Nanobody design against a PqqD family protein

A phenylalanine sat in a helix just past a strand of our target, a PqqD family protein from Eubacteriales. Together with that strand and a longer helix rich in charged residues, it formed the site we followed. Every structure and binding outcome here was predicted by computer, and none was measured.

The target sequence was: MKLSPNFLIHVQDDEHLLIPVSDAKFSGVVRGNKTFGAIISCLKDETTEEGIVESLKAQFEGADEEVIKADVAKALSELRKIEAITD

The starting nanobody was: EVQLVESGGGLVQPGGSLRLSCAASGFSASNSAMAWFRQAPGKEREFVAESLSGVMEIYGASVVGRFTMSRDDSKNTVYLQMNSLRAEDTAVYYCAASLDPRADGGFDYWGQGTLVTVSS

Residues are numbered sequentially along each chain, without an antibody scheme. The binder's CDR2 ran along the target strand, with Val55, Glu57 and Tyr59 hydrogen-bonded backbone to backbone with target Asn33, Arg31 and Val29. Binder Val55 and Met56 lay against that phenylalanine, Phe36, while CDR3 met the long helix. Every mutation was made in the binder, on the best design so far, which we called the parent sequence.

Mutant 1 combined Glu50Asp and Glu57Pro in CDR2. Glu50 had rested against the like-charged target Glu78, and Glu57 had held target Arg31 by a backbone hydrogen bond and a salt bridge. For this mutant, binding was expected to be far weaker than for the parent sequence, which we kept. No reliable pose emerged. Proline has neither an amide hydrogen nor a charge, so it probably undid the pairing with Arg31, though Asp50 may have contributed.

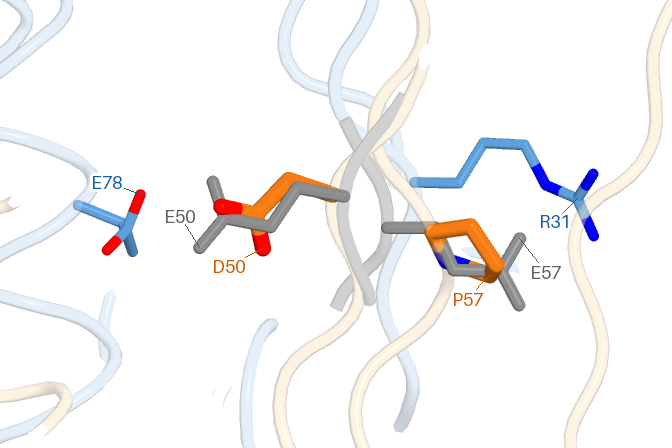
Glu57Pro and Glu50Asp laid onto the earlier pose near target Arg31 and Glu78, with old side chains gray, new ones orange and target residues blue. The close-ups each come from a single predicted structure, whose polar contacts are dashed; the text counts only contacts that most of the models share.

Mutant 2 carried Tyr59Asn in CDR2 and Arg102Glu in CDR3. Tyr59 had paired with the backbone of target Val29, and Arg102 had touched target Ala73. The mutations were predicted to disfavor complex formation and were dropped. The binder could not be placed with confidence, so no contacts were available to explain the loss.

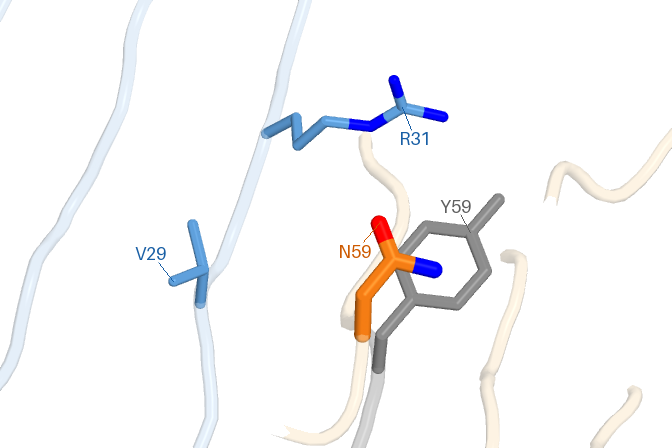
Tyr59Asn beside target Val29 and Arg31.

Mutant 3 joined Ser53Ile, at a CDR2 position that grazed target Lys74, with Tyr59Asp, opposite target Val29. With these in place, the modelled binder plausibly bound worse, and the parent sequence stood. Ile53 still only grazed Lys74, while Asp59 kept the backbone bond and added a salt bridge to target Arg31. Perhaps an exposed charge pair, competing with water, could not repay the loss of an aromatic ring.

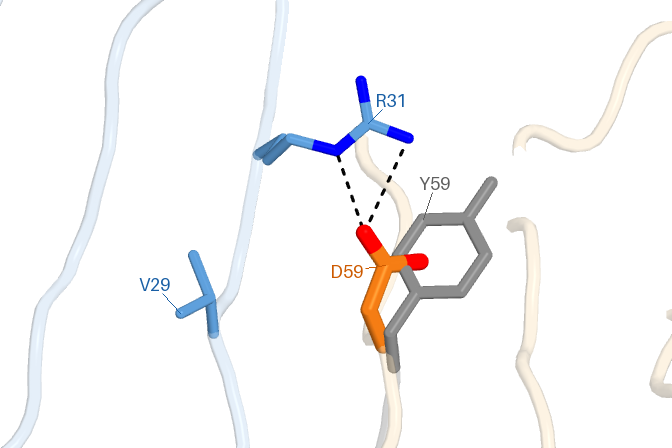
Tyr59Asp beside target Val29 and Arg31.

Mutant 4 introduced Ser53Lys and Arg102Lys, where the old residues had brushed target Lys74 and leaned on target Ala73, respectively. This pair left predicted affinity about unchanged, and we did not keep it. Neither lysine found a steady partner, although binder framework residue Ala61 gained a backbone hydrogen bond to target Ser27. The arginine's contact seemed either minor or offset by that gain.

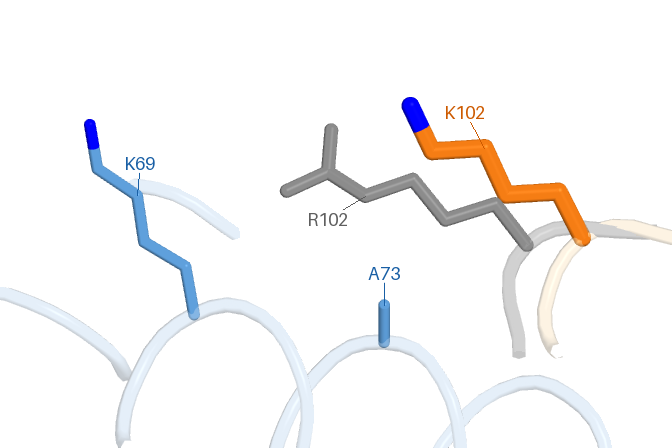
Arg102Lys with target Lys69 and Ala73.

Mutant 5 paired Met56Tyr with Ala103Thr. Met56 had nestled among target Val30, Phe36 and Ala75, whereas Ala103 in CDR3 scarcely reached target Ser77. By the model's reckoning, this was a far weaker binder than the parent sequence, and it was discarded. It had no dependable pose. A rigid ring with a polar hydroxyl may have fitted poorly where flexible, nonpolar methionine had sat.

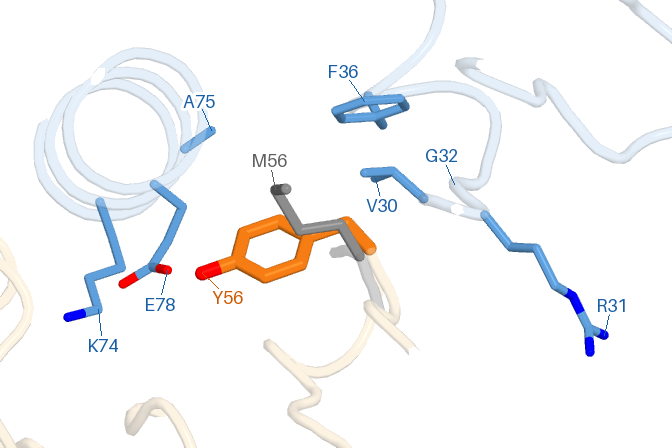
Met56Tyr among target Val30, Phe36, Ala75 and their neighbors.

Mutant 6 carried Ile58Met in CDR2 and Pro101Tyr in CDR3. Ile58 had lain against target Phe26 and Val30, and Pro101 against target Lys74. Expected binding was on par with the parent sequence, which stayed. Met58 kept Val30 but exchanged Phe26 for target Glu78 and Ile82, and Tyr101 remained on Lys74. Binder Phe47 picked up Phe26, and binder Glu50 formed a salt bridge with target Lys81. The contacts had apparently rearranged without net benefit.

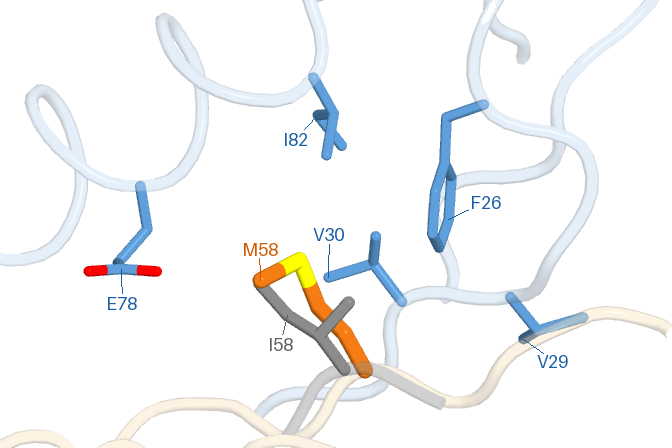
Ile58Met with target Phe26, Val30, Glu78 and Ile82.

Mutant 7 combined Glu50Asn, removing the negative charge beside target Glu78, with Tyr59Arg, at the backbone partner of target Val29. The pair was predicted to disfavor complex formation strongly and was set aside. No trustworthy pose was found. Arginine may have been repelled by the nearby target Arg31, on top of losing the ring, but this mutant could not separate the two mutations.

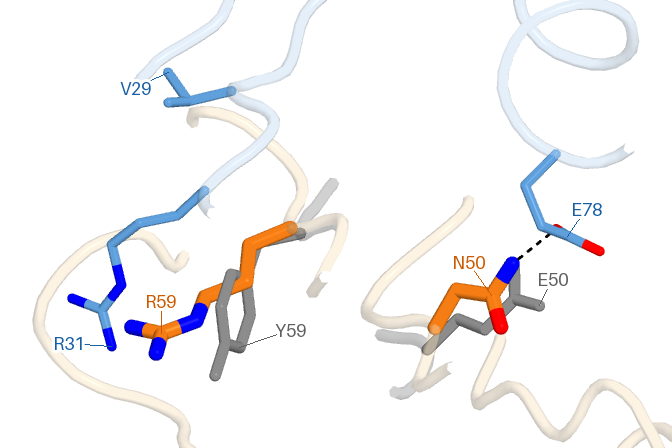
Tyr59Arg and Glu50Asn with target Val29, Arg31 and Glu78.

Mutant 8 brought Ala33Val in CDR1 and Val55Ile in CDR2. Binder Ala33 had made no lasting contact, while Val55 had bonded to the backbone of target Asn33 and touched target Phe36 and Asp71. With both in place, the modelled binder plausibly bound better, and it became the parent sequence. Val33 now reached target Glu78, and Ile55 kept its predecessor's contacts. Slightly larger nonpolar side chains probably filled spare room, though either could have been responsible.

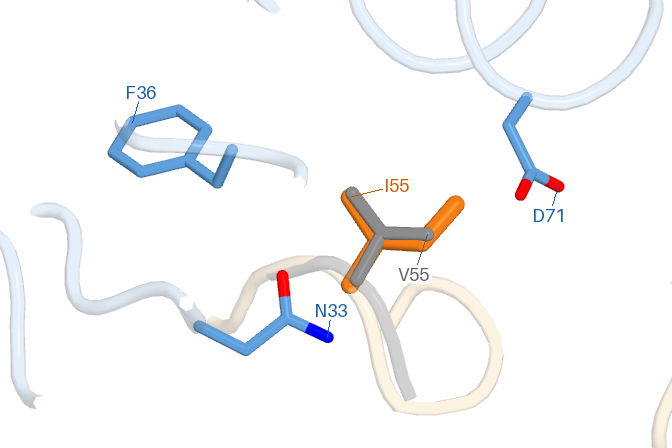
Val55Ile with target Asn33, Phe36 and Asp71.

Mutant 9 carried Asn31Gln and Met56Phe. Asn31 in CDR1 had skimmed target Lys74, and Met56 by now touched target Val30, Phe36, Ala75, Glu78 and Leu79. These mutations lowered predicted affinity and were not retained. Gln31 had no stable contact, and Phe56 lost Leu79 while keeping the rest. As with tyrosine, a ring seemed less able to follow this surface.

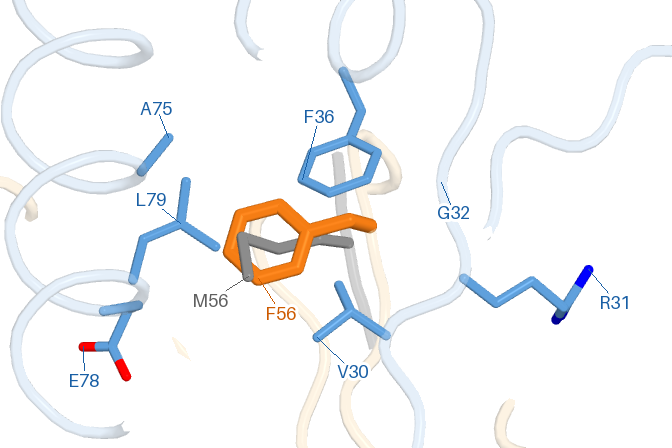
Met56Phe among target Val30, Phe36, Ala75, Glu78 and Leu79.

Mutant 10 combined Leu52Tyr and Met56Leu in CDR2. Leu52 had rested on target Lys74 and Ala75, and Met56 in the patch around target Phe36. The model reckoned it about as good a binder as the parent sequence, which we retained. Tyr52 hydrogen-bonded to target Asp71 and lay against it and Lys74. Leu56 reached only Phe36 and Ala75, and binder Val33 lost target Glu78. A gain at one position may have cancelled a loss at the other.

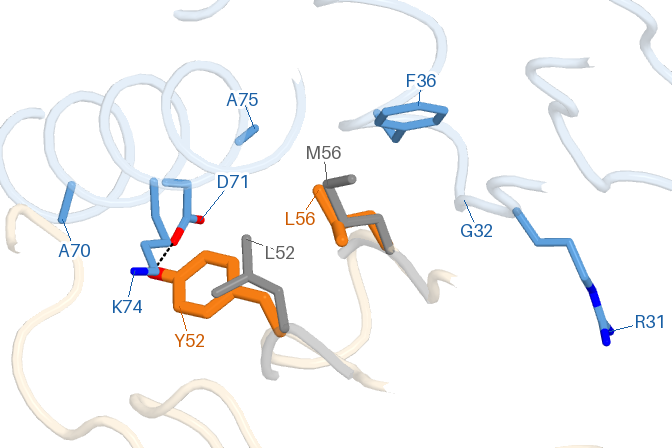
Met56Leu and Leu52Tyr with target Phe36, Asp71, Lys74 and Ala75.

Mutant 11 introduced Gly54Asp in CDR2 and Pro101Ile. The backbone of Gly54 had bonded to target Asn33; Pro101 had touched target Lys74 and made a backbone hydrogen bond to target Ser77. Binding was expected to be stronger, and this became the parent sequence. Asp54 kept its bond, while Ile101 gave up the hydrogen bond and spread across target Ala73, Lys74 and Ser77. Broader coverage of the helix was a plausible reason, though the aspartate may also have helped.

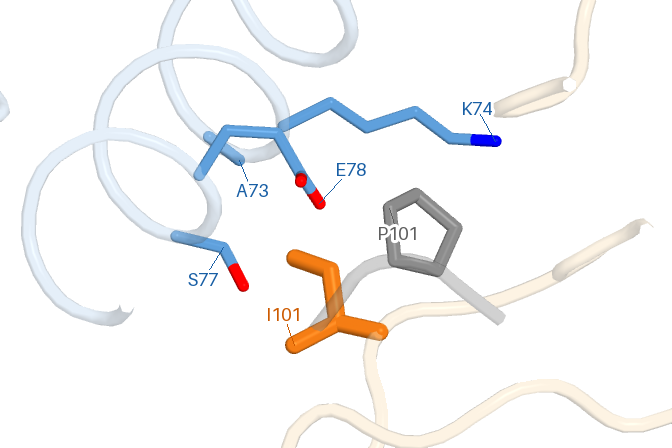
Pro101Ile with target Ala73, Lys74, Ser77 and Glu78.

Mutant 12 paired Asn31Ser with Gly105Asp in CDR3. The old residues had made backbone hydrogen bonds to target Lys74 and Lys81, respectively. The mutations likely disfavored complex formation, according to the prediction, and were dropped. Ser31 hardly reached Lys74, and Asp105 had no steady partner. Binder Leu52 also lost target Ala75, and binder Ile101 lost target Ser77. Glycine may have permitted a loop shape that aspartate could not adopt.

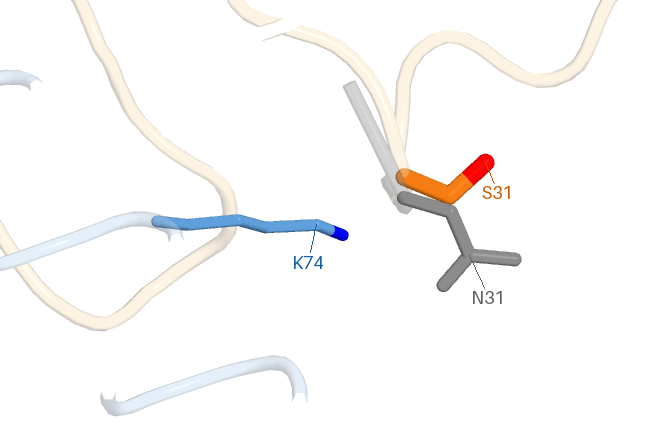
Asn31Ser near target Lys74.

Mutant 13 carried Tyr59Pro and Phe107Tyr. Tyr59 had paired with target Val29 and leaned on target Arg31, while Phe107 in CDR3 just brushed target Lys81. With these in place, the modelled binder plausibly bound far worse, so the parent sequence stood. Tyr107 changed little. Pro59 touched Val29 but lost the backbone bond and Arg31, and binder Val64 slipped off Val29. Proline had probably interrupted the strand pairing.

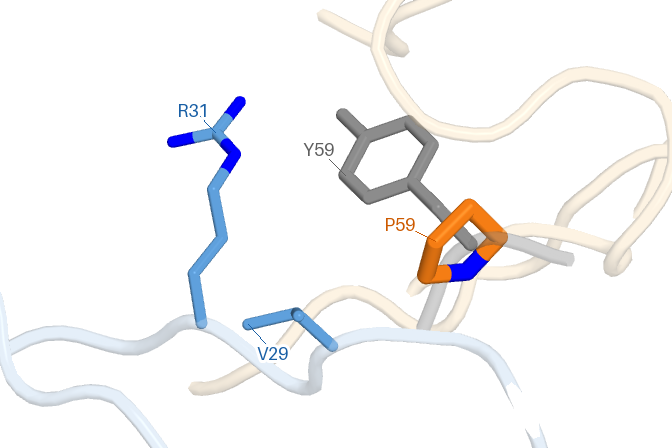
Tyr59Pro beside target Val29 and Arg31.

Mutant 14 joined Ser32Ile, at a CDR1 position without steady contact, and Glu57Asp, at the partner of target Arg31. Together they lowered computed affinity, and we kept neither. Ile32 grazed target Lys74, and Asp57 preserved both the backbone bond and the salt bridge. The contacts therefore did not explain the decline.

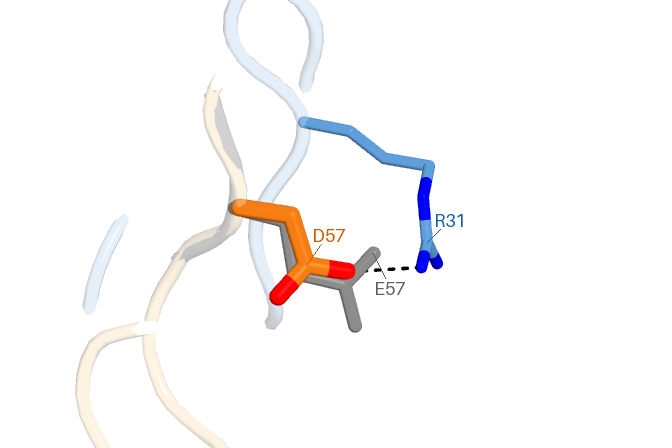
Glu57Asp beside target Arg31.

Mutant 15 combined Ile58Arg and Asp108Glu. Ile58 had covered target Phe26 and Val30, while Asp108 in CDR3 had no regular partner. The model judged this a far weaker binder, and it was discarded. Glu108 stayed unengaged, and Arg58 kept the old contacts and added target Ile82. However, binder Asn31, Leu52 and Met56 lost target Lys74, Ala75 and Leu79, respectively. A long, charged side chain on a nonpolar patch may have unsettled the wider interface.

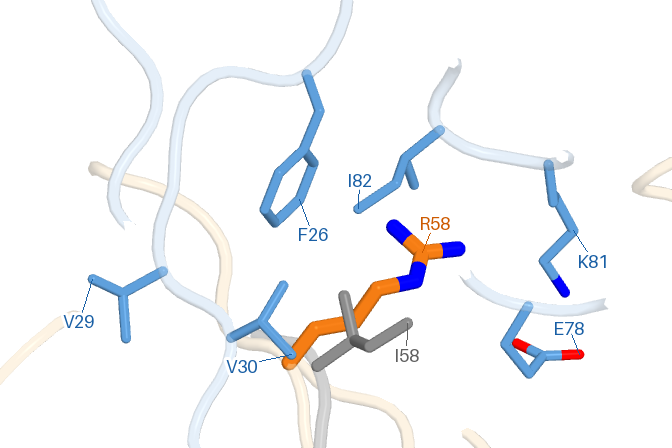
Ile58Arg with target Phe26, Val30, Ile82 and their neighbors.

Mutant 16 brought together Leu52Tyr and Ser53Lys. Leu52 had lain on target Lys74 and Ala75, and Ser53 had no stable contact. Expected binding was stronger, making this the parent sequence. Tyr52 hydrogen-bonded to target Asp71 and touched Lys74, while Lys53 formed a salt bridge with the same aspartate. Binder Asn31 lost its bond to Lys74, and binder Met56 lost target Val30. Each mutation had appeared earlier in a neutral mutant, so tyrosine may have helped position lysine, although the accompanying mutations and parent sequences had differed.

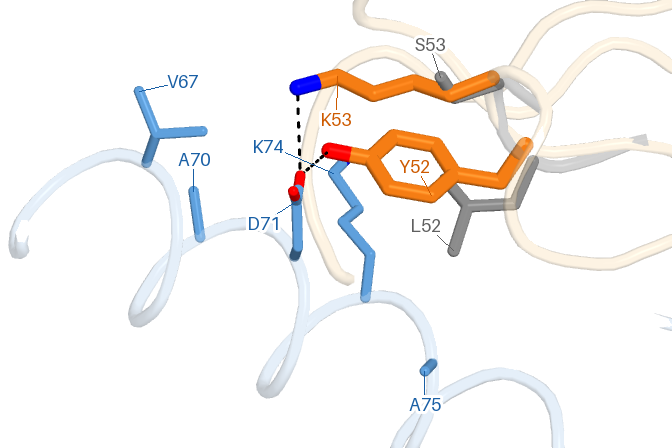
Leu52Tyr and Ser53Lys with target Asp71, Lys74, Ala75 and nearby helix residues.

Mutant 17 carried Glu50Asn and Leu99Val. Glu50 still sat against target Glu78, and the backbone of Leu99 in CDR3 bonded to target Lys74. The pair was predicted to leave complex formation essentially unaffected and was not adopted. Asn50 hydrogen-bonded to Glu78, and Val99 kept its bond. Binder Ile58 also reached Glu78, and binder Ser98 gained a backbone bond to Lys74. These additions brought no evident benefit, but the tolerance of Asn50 suggested that Tyr59Arg had been the main problem in mutant 7.

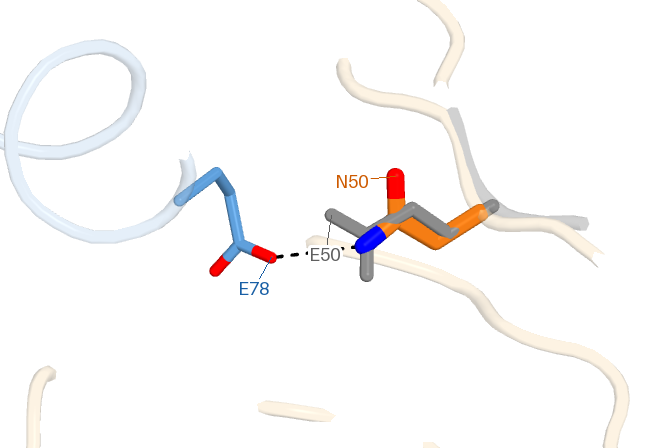
Glu50Asn beside target Glu78.

Mutant 18 combined Ile55Ser and Met56Gly. Ile55 had paired with target Asn33 and touched target Thr35, Phe36 and Asp71; Met56 had contacted target Phe36, Ala75, Glu78 and Leu79. With these mutations, the modelled binder plausibly bound far worse, and the parent sequence remained. No convincing pose survived, probably because so much nonpolar surface had been removed around Phe36.

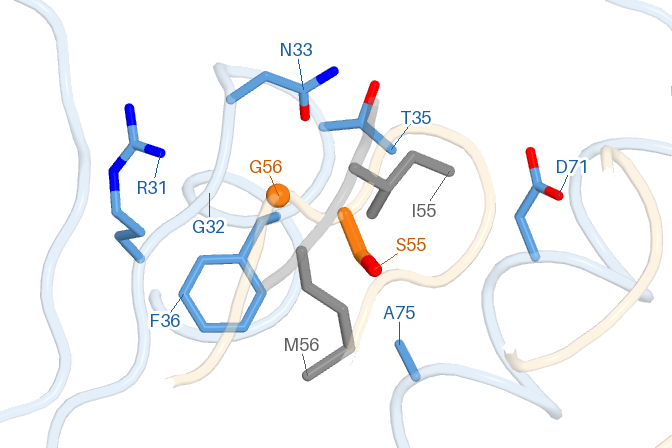
Ile55Ser and Met56Gly laid onto the earlier pose near target Asn33, Thr35, Phe36, Asp71 and Ala75.

The best design overall was mutant 16, which carried Ala33Val, Leu52Tyr, Ser53Lys, Gly54Asp, Val55Ile and Pro101Ile. It was predicted to bind far better than the starting nanobody, with a confidently modelled interface.

Its sequence was: EVQLVESGGGLVQPGGSLRLSCAASGFSASNSVMAWFRQAPGKEREFVAESYKDIMEIYGASVVGRFTMSRDDSKNTVYLQMNSLRAEDTAVYYCAASLDIRADGGFDYWGQGTLVTVSS

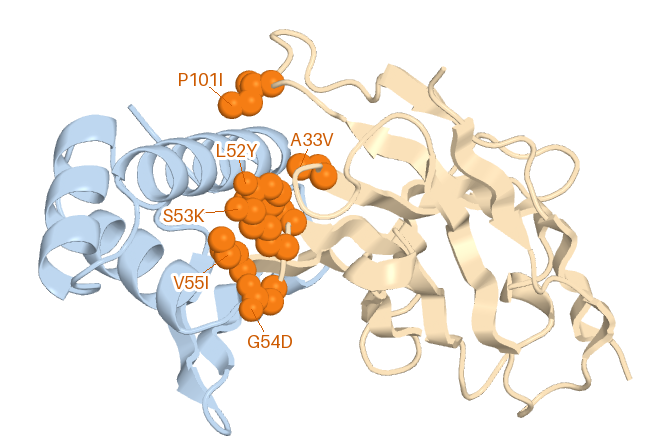
The whole final complex, with the target pale blue, the binder pale orange and side chains that differ from the start as orange spheres.

So what did this target want? The predictions favored a CDR2 whose backbone paired with target Asn33, Arg31 and Val29 through binder positions 55, 57 and 59. Along that stretch they favored isoleucine at 55 and flexible methionine at 56 against target Phe36, glutamate at 57 and tyrosine at 59 against target Arg31, and a nonpolar residue at 58 over target Val30. On the long helix, they favored binder Tyr52 and Lys53 together at target Asp71, binder Val33 near target Glu78, binder Ile101 across target Ala73 to Ser77, and binder Gly105 at target Lys81.

The predictions went against mutants with proline in the paired strand, rings or glycine at binder position 56, arginine at 58, or any tested replacement of Glu57 or Tyr59. Because mutations always came in pairs, these individual preferences remained inferences. Extra contacts did not guarantee stronger predicted binding, and the gains came where the strand pairing and its nonpolar neighbors were preserved.